Shaping a nanobody against a fungal cupin protein

We started from a 113-residue nanobody modelled against one face of its target, an (S)-ureidoglycine aminohydrolase cupin domain-containing protein from leotiomyceta.

The starting nanobody: EVQLVESGGGVVQPGGSLRLSCVASRIGYKLNFVAWYRQTPGNQRDWLATIARSGRAFYADSVKGRFTVSRDNAKNTVYLQMNSLRPEDTALYYCRDLVNFYWGQGTLVTVSS

The target: MVFEWQDEGKFHRVPKLEPGPPNVYFGDVFSTASKDAANPLTGSFFLLEKLDNPDPAPKYDYDESGVVLKGELHIADEAGNTAKLLPGDTFFIHRGSTIVFSTPRFAVAYKVAARHTH

Here is the predicted structure of the unmutated complex.
């Protein structure tokens, strides 16, 4: 078994999220290889552009952790918790959460979620 | 610059009801993900309820069954219906836009005999 790595330039190749809101780019970069693994991890890049009236993300069916790499990421949940996150700030989204992601300009984050890829 | 504006606060007896309203100060600013909070002196603001643009609502356990959050998108207004009010519901009530983190200035609710 081996490790994998990705340089910073990978987020320049992150596809637009389809189907999804027009301001989101999202792509899985690493994932647990076995589709039968009970405790999978999937790493992804998340790129967000400003949108004046964004919808909430779909309800989370898994836990997800992340770190802001560039820009400024705003997170709000259904219980009124909010944060403005800068590069180096980390976050955790519990399964069952309804989240609105927003930004005053743009944001780039790396996320790791407790899910299989695709 | 946008502020939210609450209204509908007042004095009511225990067991009574009030309906609060929340609007945006700027014409054209559409309310989306909106939450209600309340604050008593010396305490942090407590979350009460949230409503999404779709109308899906979420409630704190402390108010579930007594408070109802709703919206009228044609009027760009969010409401908090408060029933079976108790003295401990006395507080300054705020709405907040959870997209751009705008606050209102608050509307006072006093529940006393």
């Amino acid at each position: 078994m081996v490790f994998e790595w990705q340089d910073e330039g990978k987020f320049h190749r992150v596809p637009k999220l389809e189907p999804g809101p027009p301001n989101v780019y999202f792509g899985d970069v690493f994932s647990t290889a076995s589709k039968d693994a009970a405790n999978p991890l999937t790493g992804s890049f998340f790129l967000l552009e400003k949108l004046d009236n964004p919808d909430p993300a779909p309800k989370y069916d898994y836990d997800e952790s992340g770190v802001v790499l560039k820009g400024e990421l705003h997170i709000a949940d259904e219980a009124g918790n909010t944060a403005k996150l800068l590069p180096g700030d980390t976050f955790f989204i519990h399964r069952g959460s309804t989240i609105v992601f927003s930004t005053p300009r743009f944001a780039v984050a790396y996320k790791v979620a407790a899910r299989h890829t695709h | 610059e946008v502020q939210l504006v609450e209204s509908g606060g007042g004095v009511v007896q225990p067991g009574g009801s009030l309906r609060l309203s929340c609007v945006a100060s700027r014409i054209g600013y559409k309310l989306n993900f909106v939450a209600w909070y309340r604050q008593t002196p010396g305490n942090q603001r407590d979350w009460l309820a949230t409503i999404a643009r779709s109308g899906r609502a979420f409630y704190a356990d402390s108010v579930k069954g007594r408070f109802t959050v709703s919206r009228d998108n044609a009027k760009n207004t969010v409401y908090l219906q408060m029933n079976s009010l108790r003295p401990e519901d006395t507080a300054l009530y705020y709405c907040r836009d959870l997209v751009n983190f705008y606050w209102g200035q608050g509307t006072l609710v006093t529940v006393s005999s």

Residues are numbered sequentially along each chain, not by an antibody scheme. The binder's CDR1 and CDR2 reached a target loop carrying Asn53 and Asp55. Its Phe33, Tyr37, Trp47, Thr50 and Phe58 gathered around the target's turn from Asp77 to Gly80, while CDR3 lay across strands bearing His74, Thr82 and Ser102.

Nothing was measured in a laboratory: every structure and outcome here was computed. Each mutant was compared with the parent sequence, meaning the best design up to that point.

Mutant 1. N32K changed a CDR1 asparagine that hydrogen-bonded to the target's Asn53 and the backbone of Pro54. Predicted engagement of the target intensified. Lys32 hydrogen-bonded to the backbone of Asn53 and formed a salt bridge with Asp55, suggesting that a long, positive side chain suited this acidic loop. The binder's Arg26, Tyr29 and Lys30 also gained contacts with the loop, though its Arg53 lost its hydrogen bonds there. This mutant became the parent sequence.

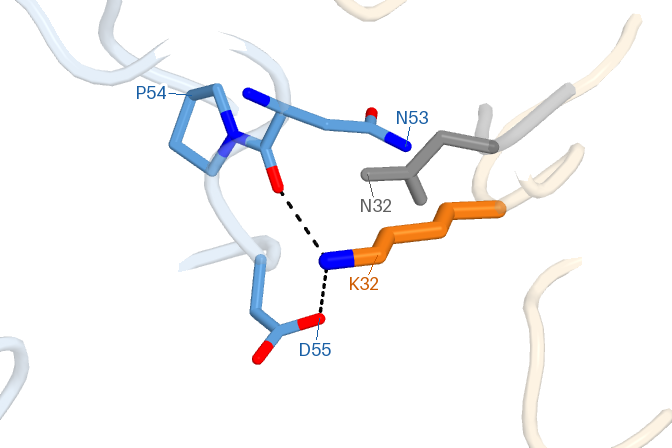
N32K beside the target's Asn53, Pro54 and Asp55, with the old side chain in gray, the new one in orange and target residues in blue. In every panel, a dashed line is a polar contact in that particular model; the discussion ignores those that don't recur across predictions.

Mutant 2. In Y29Q/R53K/N100L, the original residues met the same target loop: Tyr29 rested on Asn53, Arg53 paired with Asp55, and Asn100 hydrogen-bonded to the backbone of Asp52. The takeaway was that predicted binding deteriorated sharply. Lys53 kept the salt bridge, but Gln29 and Leu100 made no lasting contact. Those losses were plausible causes, although the substitutions were not separated.

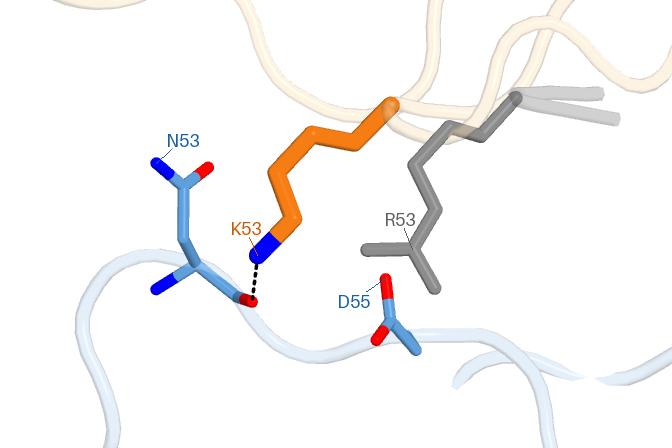
R53K with the target's Asn53 and Asp55.

Mutant 3. K32T/R53Y/N100L replaced both binder residues paired with the target's Asp55, plus the asparagine bonded to Asp52. Introduced into the parent sequence, it produced a large loss in predicted binding. Thr32 still touched the target's Asn53, but Tyr53 only grazed Asp55, and Leu100 only brushed His74 and Thr103. Leaving Asp55 without a positive partner probably contributed.

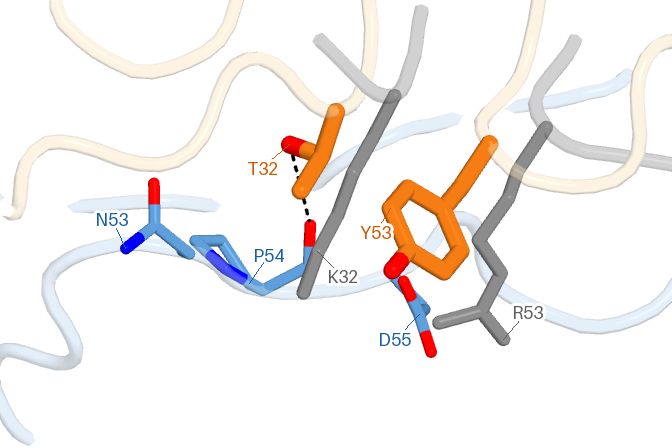
K32T and R53Y with the target's Asn53, Pro54 and Asp55.

Mutant 4. K30M/R53K/R56D altered Lys30, whose backbone bonded to the target's Asn53; Arg53, which paired with Asp55; and Arg56, which sat near the like-charged Lys59. Owing to these substitutions, the modelled complex strengthened greatly. Met30 kept the backbone bond, while Lys53 and Asp56 made no persistent contact. Relief of repulsion with Lys59 might have helped, but no substitution could be credited alone. All three joined N32K in the new parent sequence.

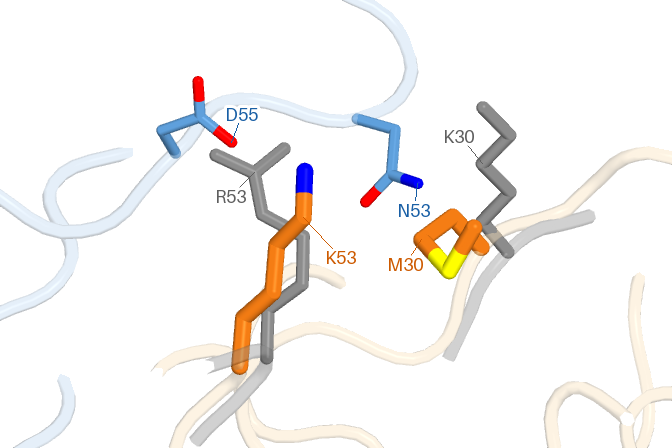
K30M and R53K with the target's Asn53 and Asp55.

Mutant 5. R96H changed a CDR3 arginine that lay against the target's Thr82 and hydrogen-bonded to it. With R96H included, the binder was predicted to underperform the parent sequence. His96 hardly reached Thr82, probably because histidine was too short to place a hydrogen-bonding group where arginine had.

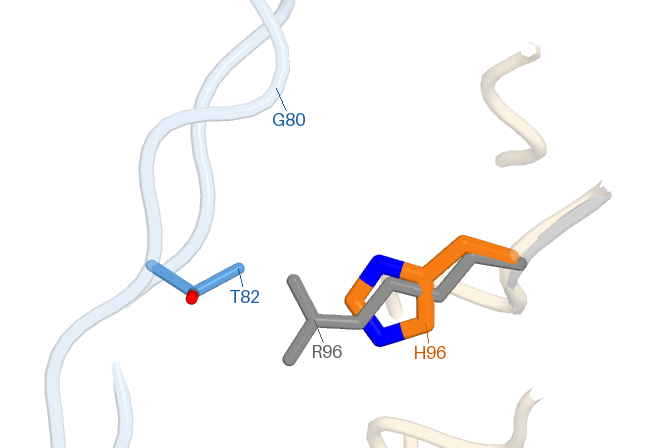
R96H with the target's Gly80 and Thr82.

Mutant 6. In T50I/L98N/V99I, Thr50 had hydrogen-bonded to the backbone of the target's Glu78, and Leu98 had touched Gly80. Val99 had nestled against Asn53, Pro54 and Val100, with a backbone bond to Ser102. The predicted outcome was a steep decline. The binder could not be placed reliably, so new contacts could not be read. Isoleucine lacked the hydroxyl of Thr50, one possible cause among several.

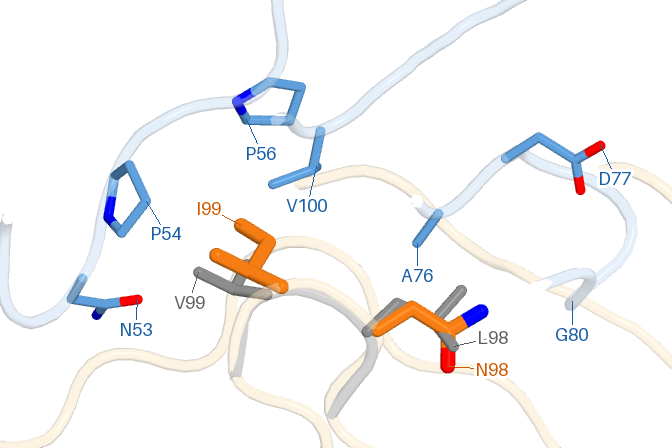
V99I and L98N laid onto the parent's pose, near target residues including Pro54, Gly80 and Val100.

Mutant 7. K32N restored the original asparagine in place of the lysine that gripped the target's Asn53 and Asp55. Predicted engagement waned. Asn32 regained its hydrogen bonds to Asn53 and Pro54 but offered no salt bridge, and the binder's Tyr29 and Met30 let go of Asn53. This reversal supported the idea that Lys32 helped seat its CDR1 neighbours.

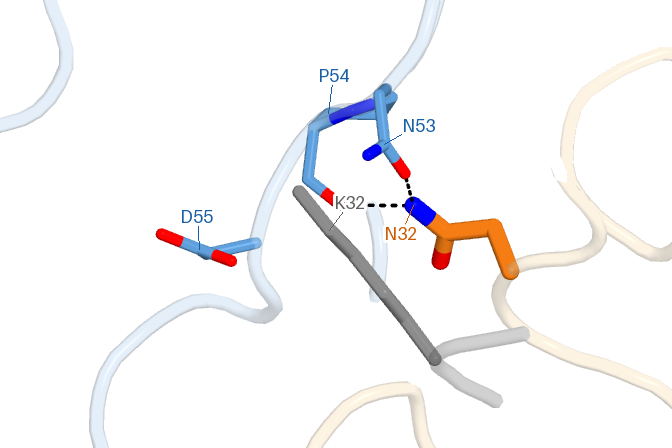
K32N with the target's Asn53, Pro54 and Asp55.

Mutant 8. K32Y/N100H/F101T replaced the partners of the target's Asp55 and Asp52, along with Phe101, which covered His74, Thr82 and Lys84. Here, predicted binding deteriorated severely. No dependable arrangement of the complex emerged. Giving up a salt bridge and a broad aromatic contact together may have been too much, but the individual costs were unresolved.

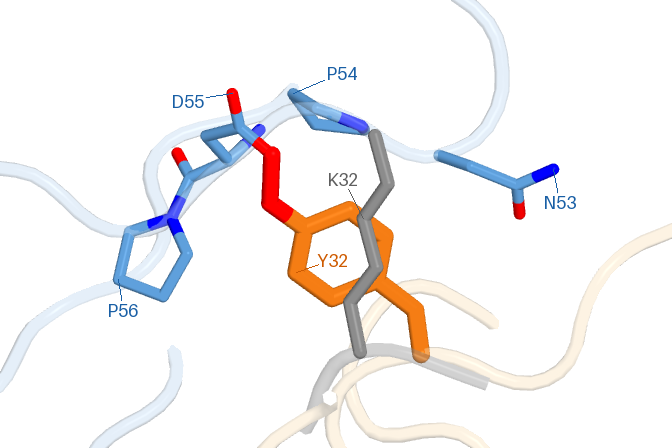
K32Y with the target's Asn53, Pro54, Asp55 and Pro56.

Mutant 9. Y29T changed a CDR1 tyrosine that both leaned on the target's Asn53 and hydrogen-bonded to it. In the parent sequence, it produced a large loss in predicted binding. Thr29 scarcely met Asn53, and the binder's Asn100 switched its hydrogen bond from Asp52 to Asn53. A hydroxyl alone seemed insufficient without the ring's reach and surface, which also fitted the lost contact of Gln29 earlier.

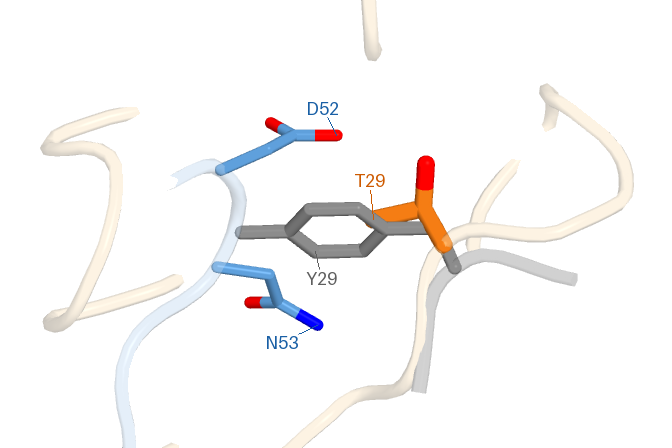
Y29T with the target's Asp52 and Asn53.

Mutant 10. V99A trimmed the CDR3 valine that touched the target's Asn53, Pro54 and Val100 and bonded through its backbone to Ser102. With this substitution, the modelled complex stayed about as strong as before. Ala99 kept the Pro54 contact and the backbone bond, suggesting that these mattered more than valine's extra bulk. The parent sequence retained Val99.

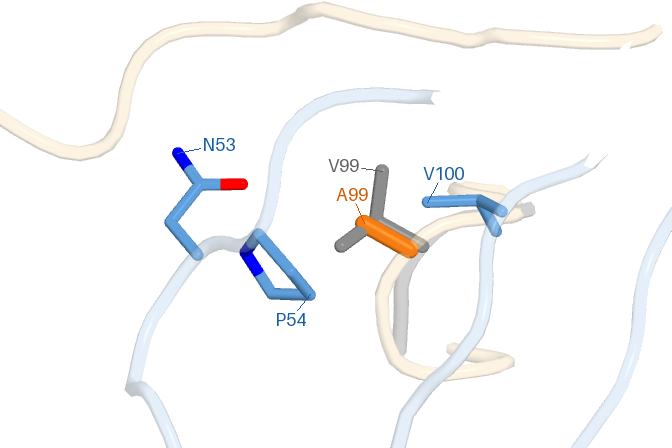
V99A with the target's Asn53, Pro54 and Val100.

Mutant 11. M30I/V99L/F101R altered Met30 and Val99, whose backbones bonded to the target's Asn53 and Ser102 respectively, and Phe101 on the strand surface. Carrying these, the binder was expected to fall far short of the parent sequence. Its position became uncertain. Arg101 might have been repelled by the target's Lys84, or Leu99 might have crowded its site, but neither was tested alone.

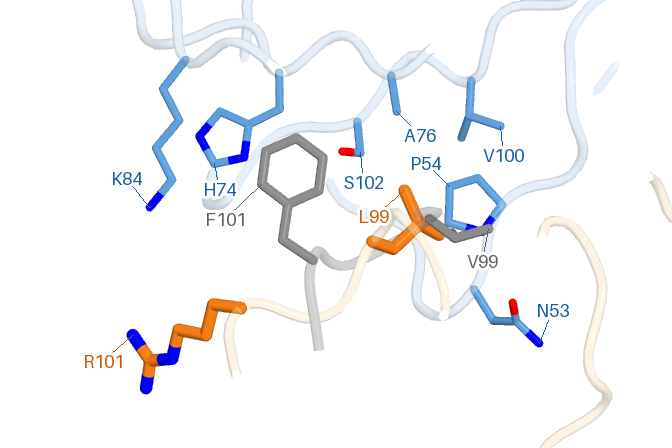
V99L and F101R near target residues including Pro54, His74, Lys84 and Ser102.

Mutant 12. Y29T/T50D/R96L replaced residues that hydrogen-bonded to the target's Asn53, Glu78 and Thr82, respectively. The outcome was a major decline in predicted binding, with no trustworthy placement of the binder. Y29T had already been costly alone. Putting Asp50 beside the acidic Glu78 and a nonpolar leucine beside Thr82 may have added to the damage.

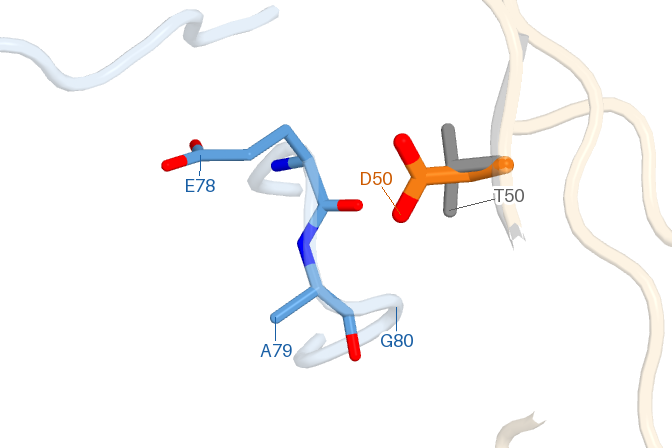
T50D laid onto the parent's pose, with the target's Glu78, Ala79 and Gly80.

Mutant 13. F101T, on its own, replaced the CDR3 ring spanning the target's His74, Thr82 and Lys84. Predicted engagement waned dramatically. Thr101 only skimmed Lys84, the binder's Arg96 sat less closely against Thr82, and Val99 lost its bond to Ser102. The broad ring apparently held the neighbouring CDR3 residues against the strands too.

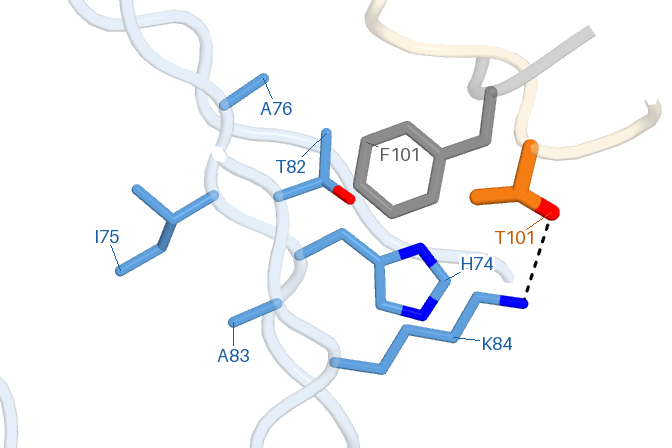
F101T with target residues including His74, Thr82 and Lys84.

Mutant 14. F33I/T50S/L98F changed Phe33, which sat among the target's Pro56, Ala76, Asp77, Glu78, Thr98 and Val100, together with Thr50 at Glu78 and Leu98 at Gly80. The takeaway was a heavy drop in predicted binding. The model found no convincing way to seat the binder. Isoleucine may have filled the ring's site poorly, but the other substitutions could equally have been responsible.

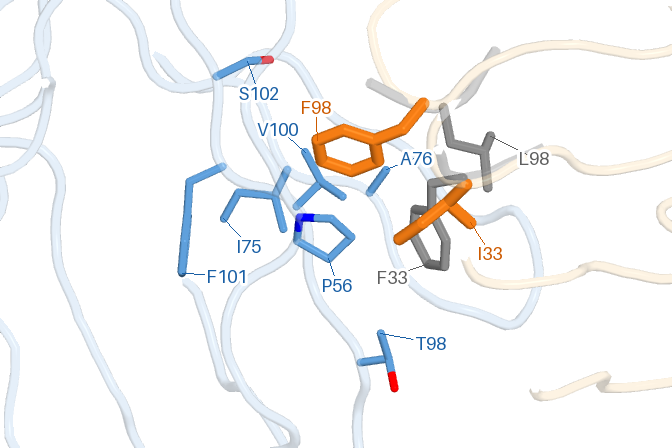
F33I and L98F laid onto the parent's pose, near target residues including Pro56, Ala76, Thr98 and Val100.

Mutant 15. T50N changed only the CDR2 threonine that rested on the target's Glu78 and bonded to its backbone. Introduced into the parent sequence, it produced a large predicted loss and left the binding geometry unresolved. Asparagine could also donate a hydrogen bond, so polarity alone did not appear sufficient. Threonine's compact shape and hydroxyl position probably suited this turn.

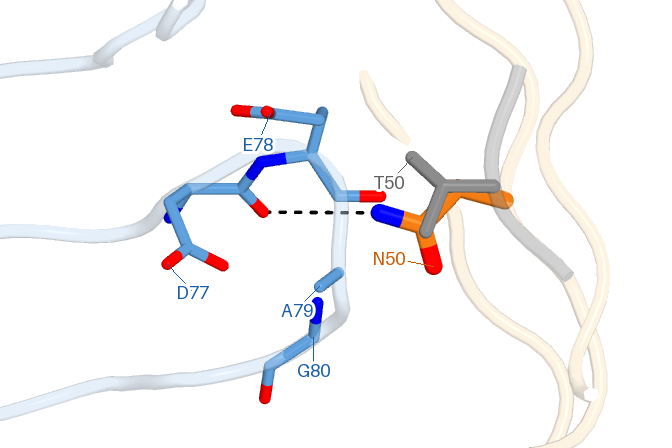
T50N with the target's Asp77, Glu78, Ala79 and Gly80.

Mutant 16. R96T shortened the side chain that lay along the target's Thr82 and hydrogen-bonded to it. Owing to R96T, the modelled complex weakened greatly. Thr96 had no sustained contact with the target. Histidine had grazed Thr82 at a smaller cost, so reach seemed important here.

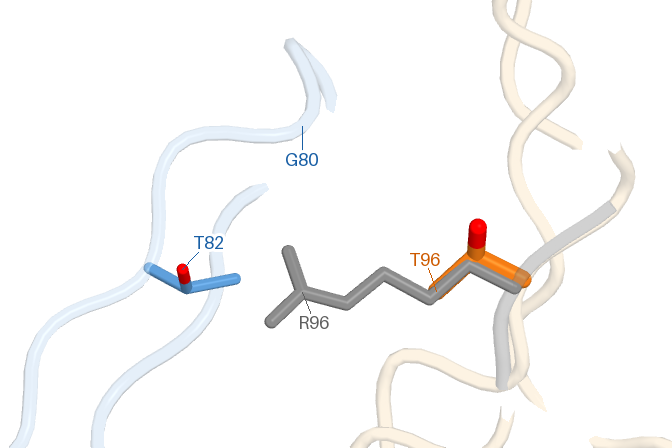
R96T with the target's Gly80 and Thr82.

Mutant 17. M30S/K32N/N100D altered the binder residues holding the target's Asn53, Asp55 and Asp52. With these included, the binder was predicted to trail the parent sequence by a wide margin. Asn32 bonded to Asn53 and Pro54, Ser30 made only glancing contact, and Asp100 disengaged. The loss exceeded that of K32N alone, implicating one or both companions; Asp100 may have been repelled by the acidic loop.

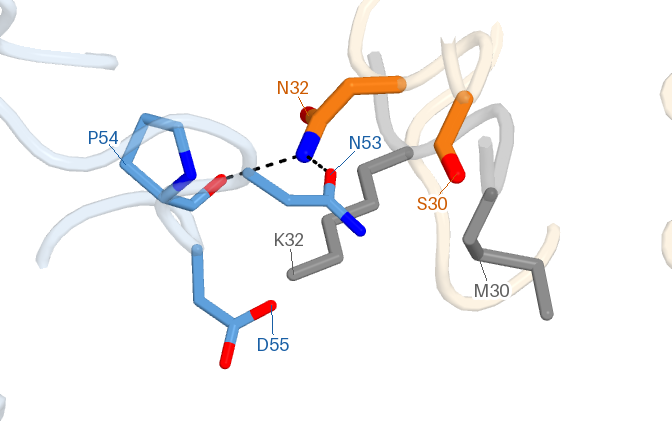
K32N and M30S with the target's Asn53, Pro54 and Asp55.

Mutant 18. L98F enlarged the CDR3 leucine that touched the target's Gly80. The predicted outcome was a steep decline, and the binder had no well-defined position. Contacts could not explain this, but the rigid ring might not have fitted beside the turn. The smaller, polar Asn98 had also appeared in a much poorer mutant, though alongside other substitutions.

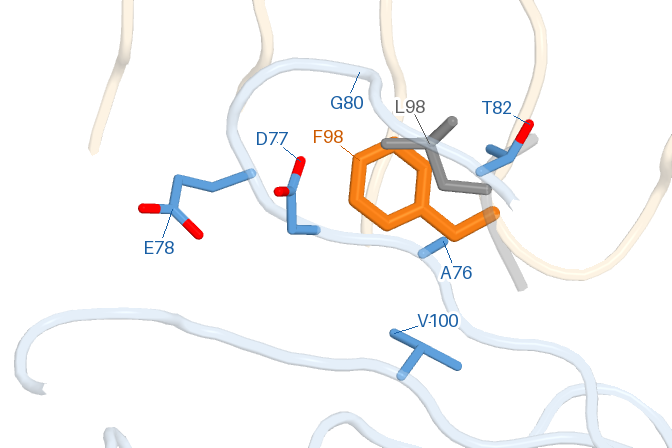
L98F with target residues including Ala76, Gly80 and Thr82.

The best design overall was mutant 4, carrying K30M/N32K/R53K/R56D. It had a confidently modelled interface and was predicted to bind far better than the start.

Its sequence: EVQLVESGGGVVQPGGSLRLSCVASRIGYMLKFVAWYRQTPGNQRDWLATIAKSGDAFYADSVKGRFTVSRDNAKNTVYLQMNSLRPEDTALYYCRDLVNFYWGQGTLVTVSS

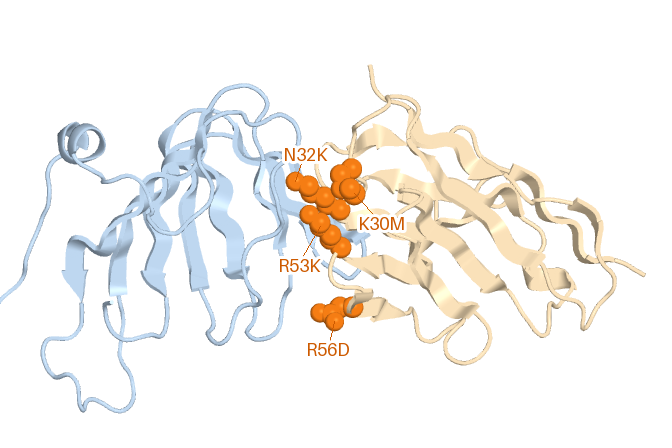
The whole final complex, with the target in pale blue, the binder in pale orange and side chains that differ from the start as orange spheres.

What, then, did this target want? At its loop from Asp52 to Asp55, the predictions favored a long positive side chain at binder position 32 and tyrosine at 29, supported by Arg26 and Asn100. At the turn from Asp77 to Gly80, they favored the compact hydroxyl of Thr50 and leucine rather than phenylalanine at 98. Phe33 made broad contact nearby, though it was never changed alone. On the strands, they favored the reach of Arg96 and the ring of Phe101, while position 99 accepted valine or alanine.

Met30, Lys53 and Asp56 were favored as a set, possibly because less positive charge faced the target's Lys59. The predictions argued against shrinking the binder's side chains at 29, 96 or 101, removing the charge at 32, or adding bulk at 50 or 98.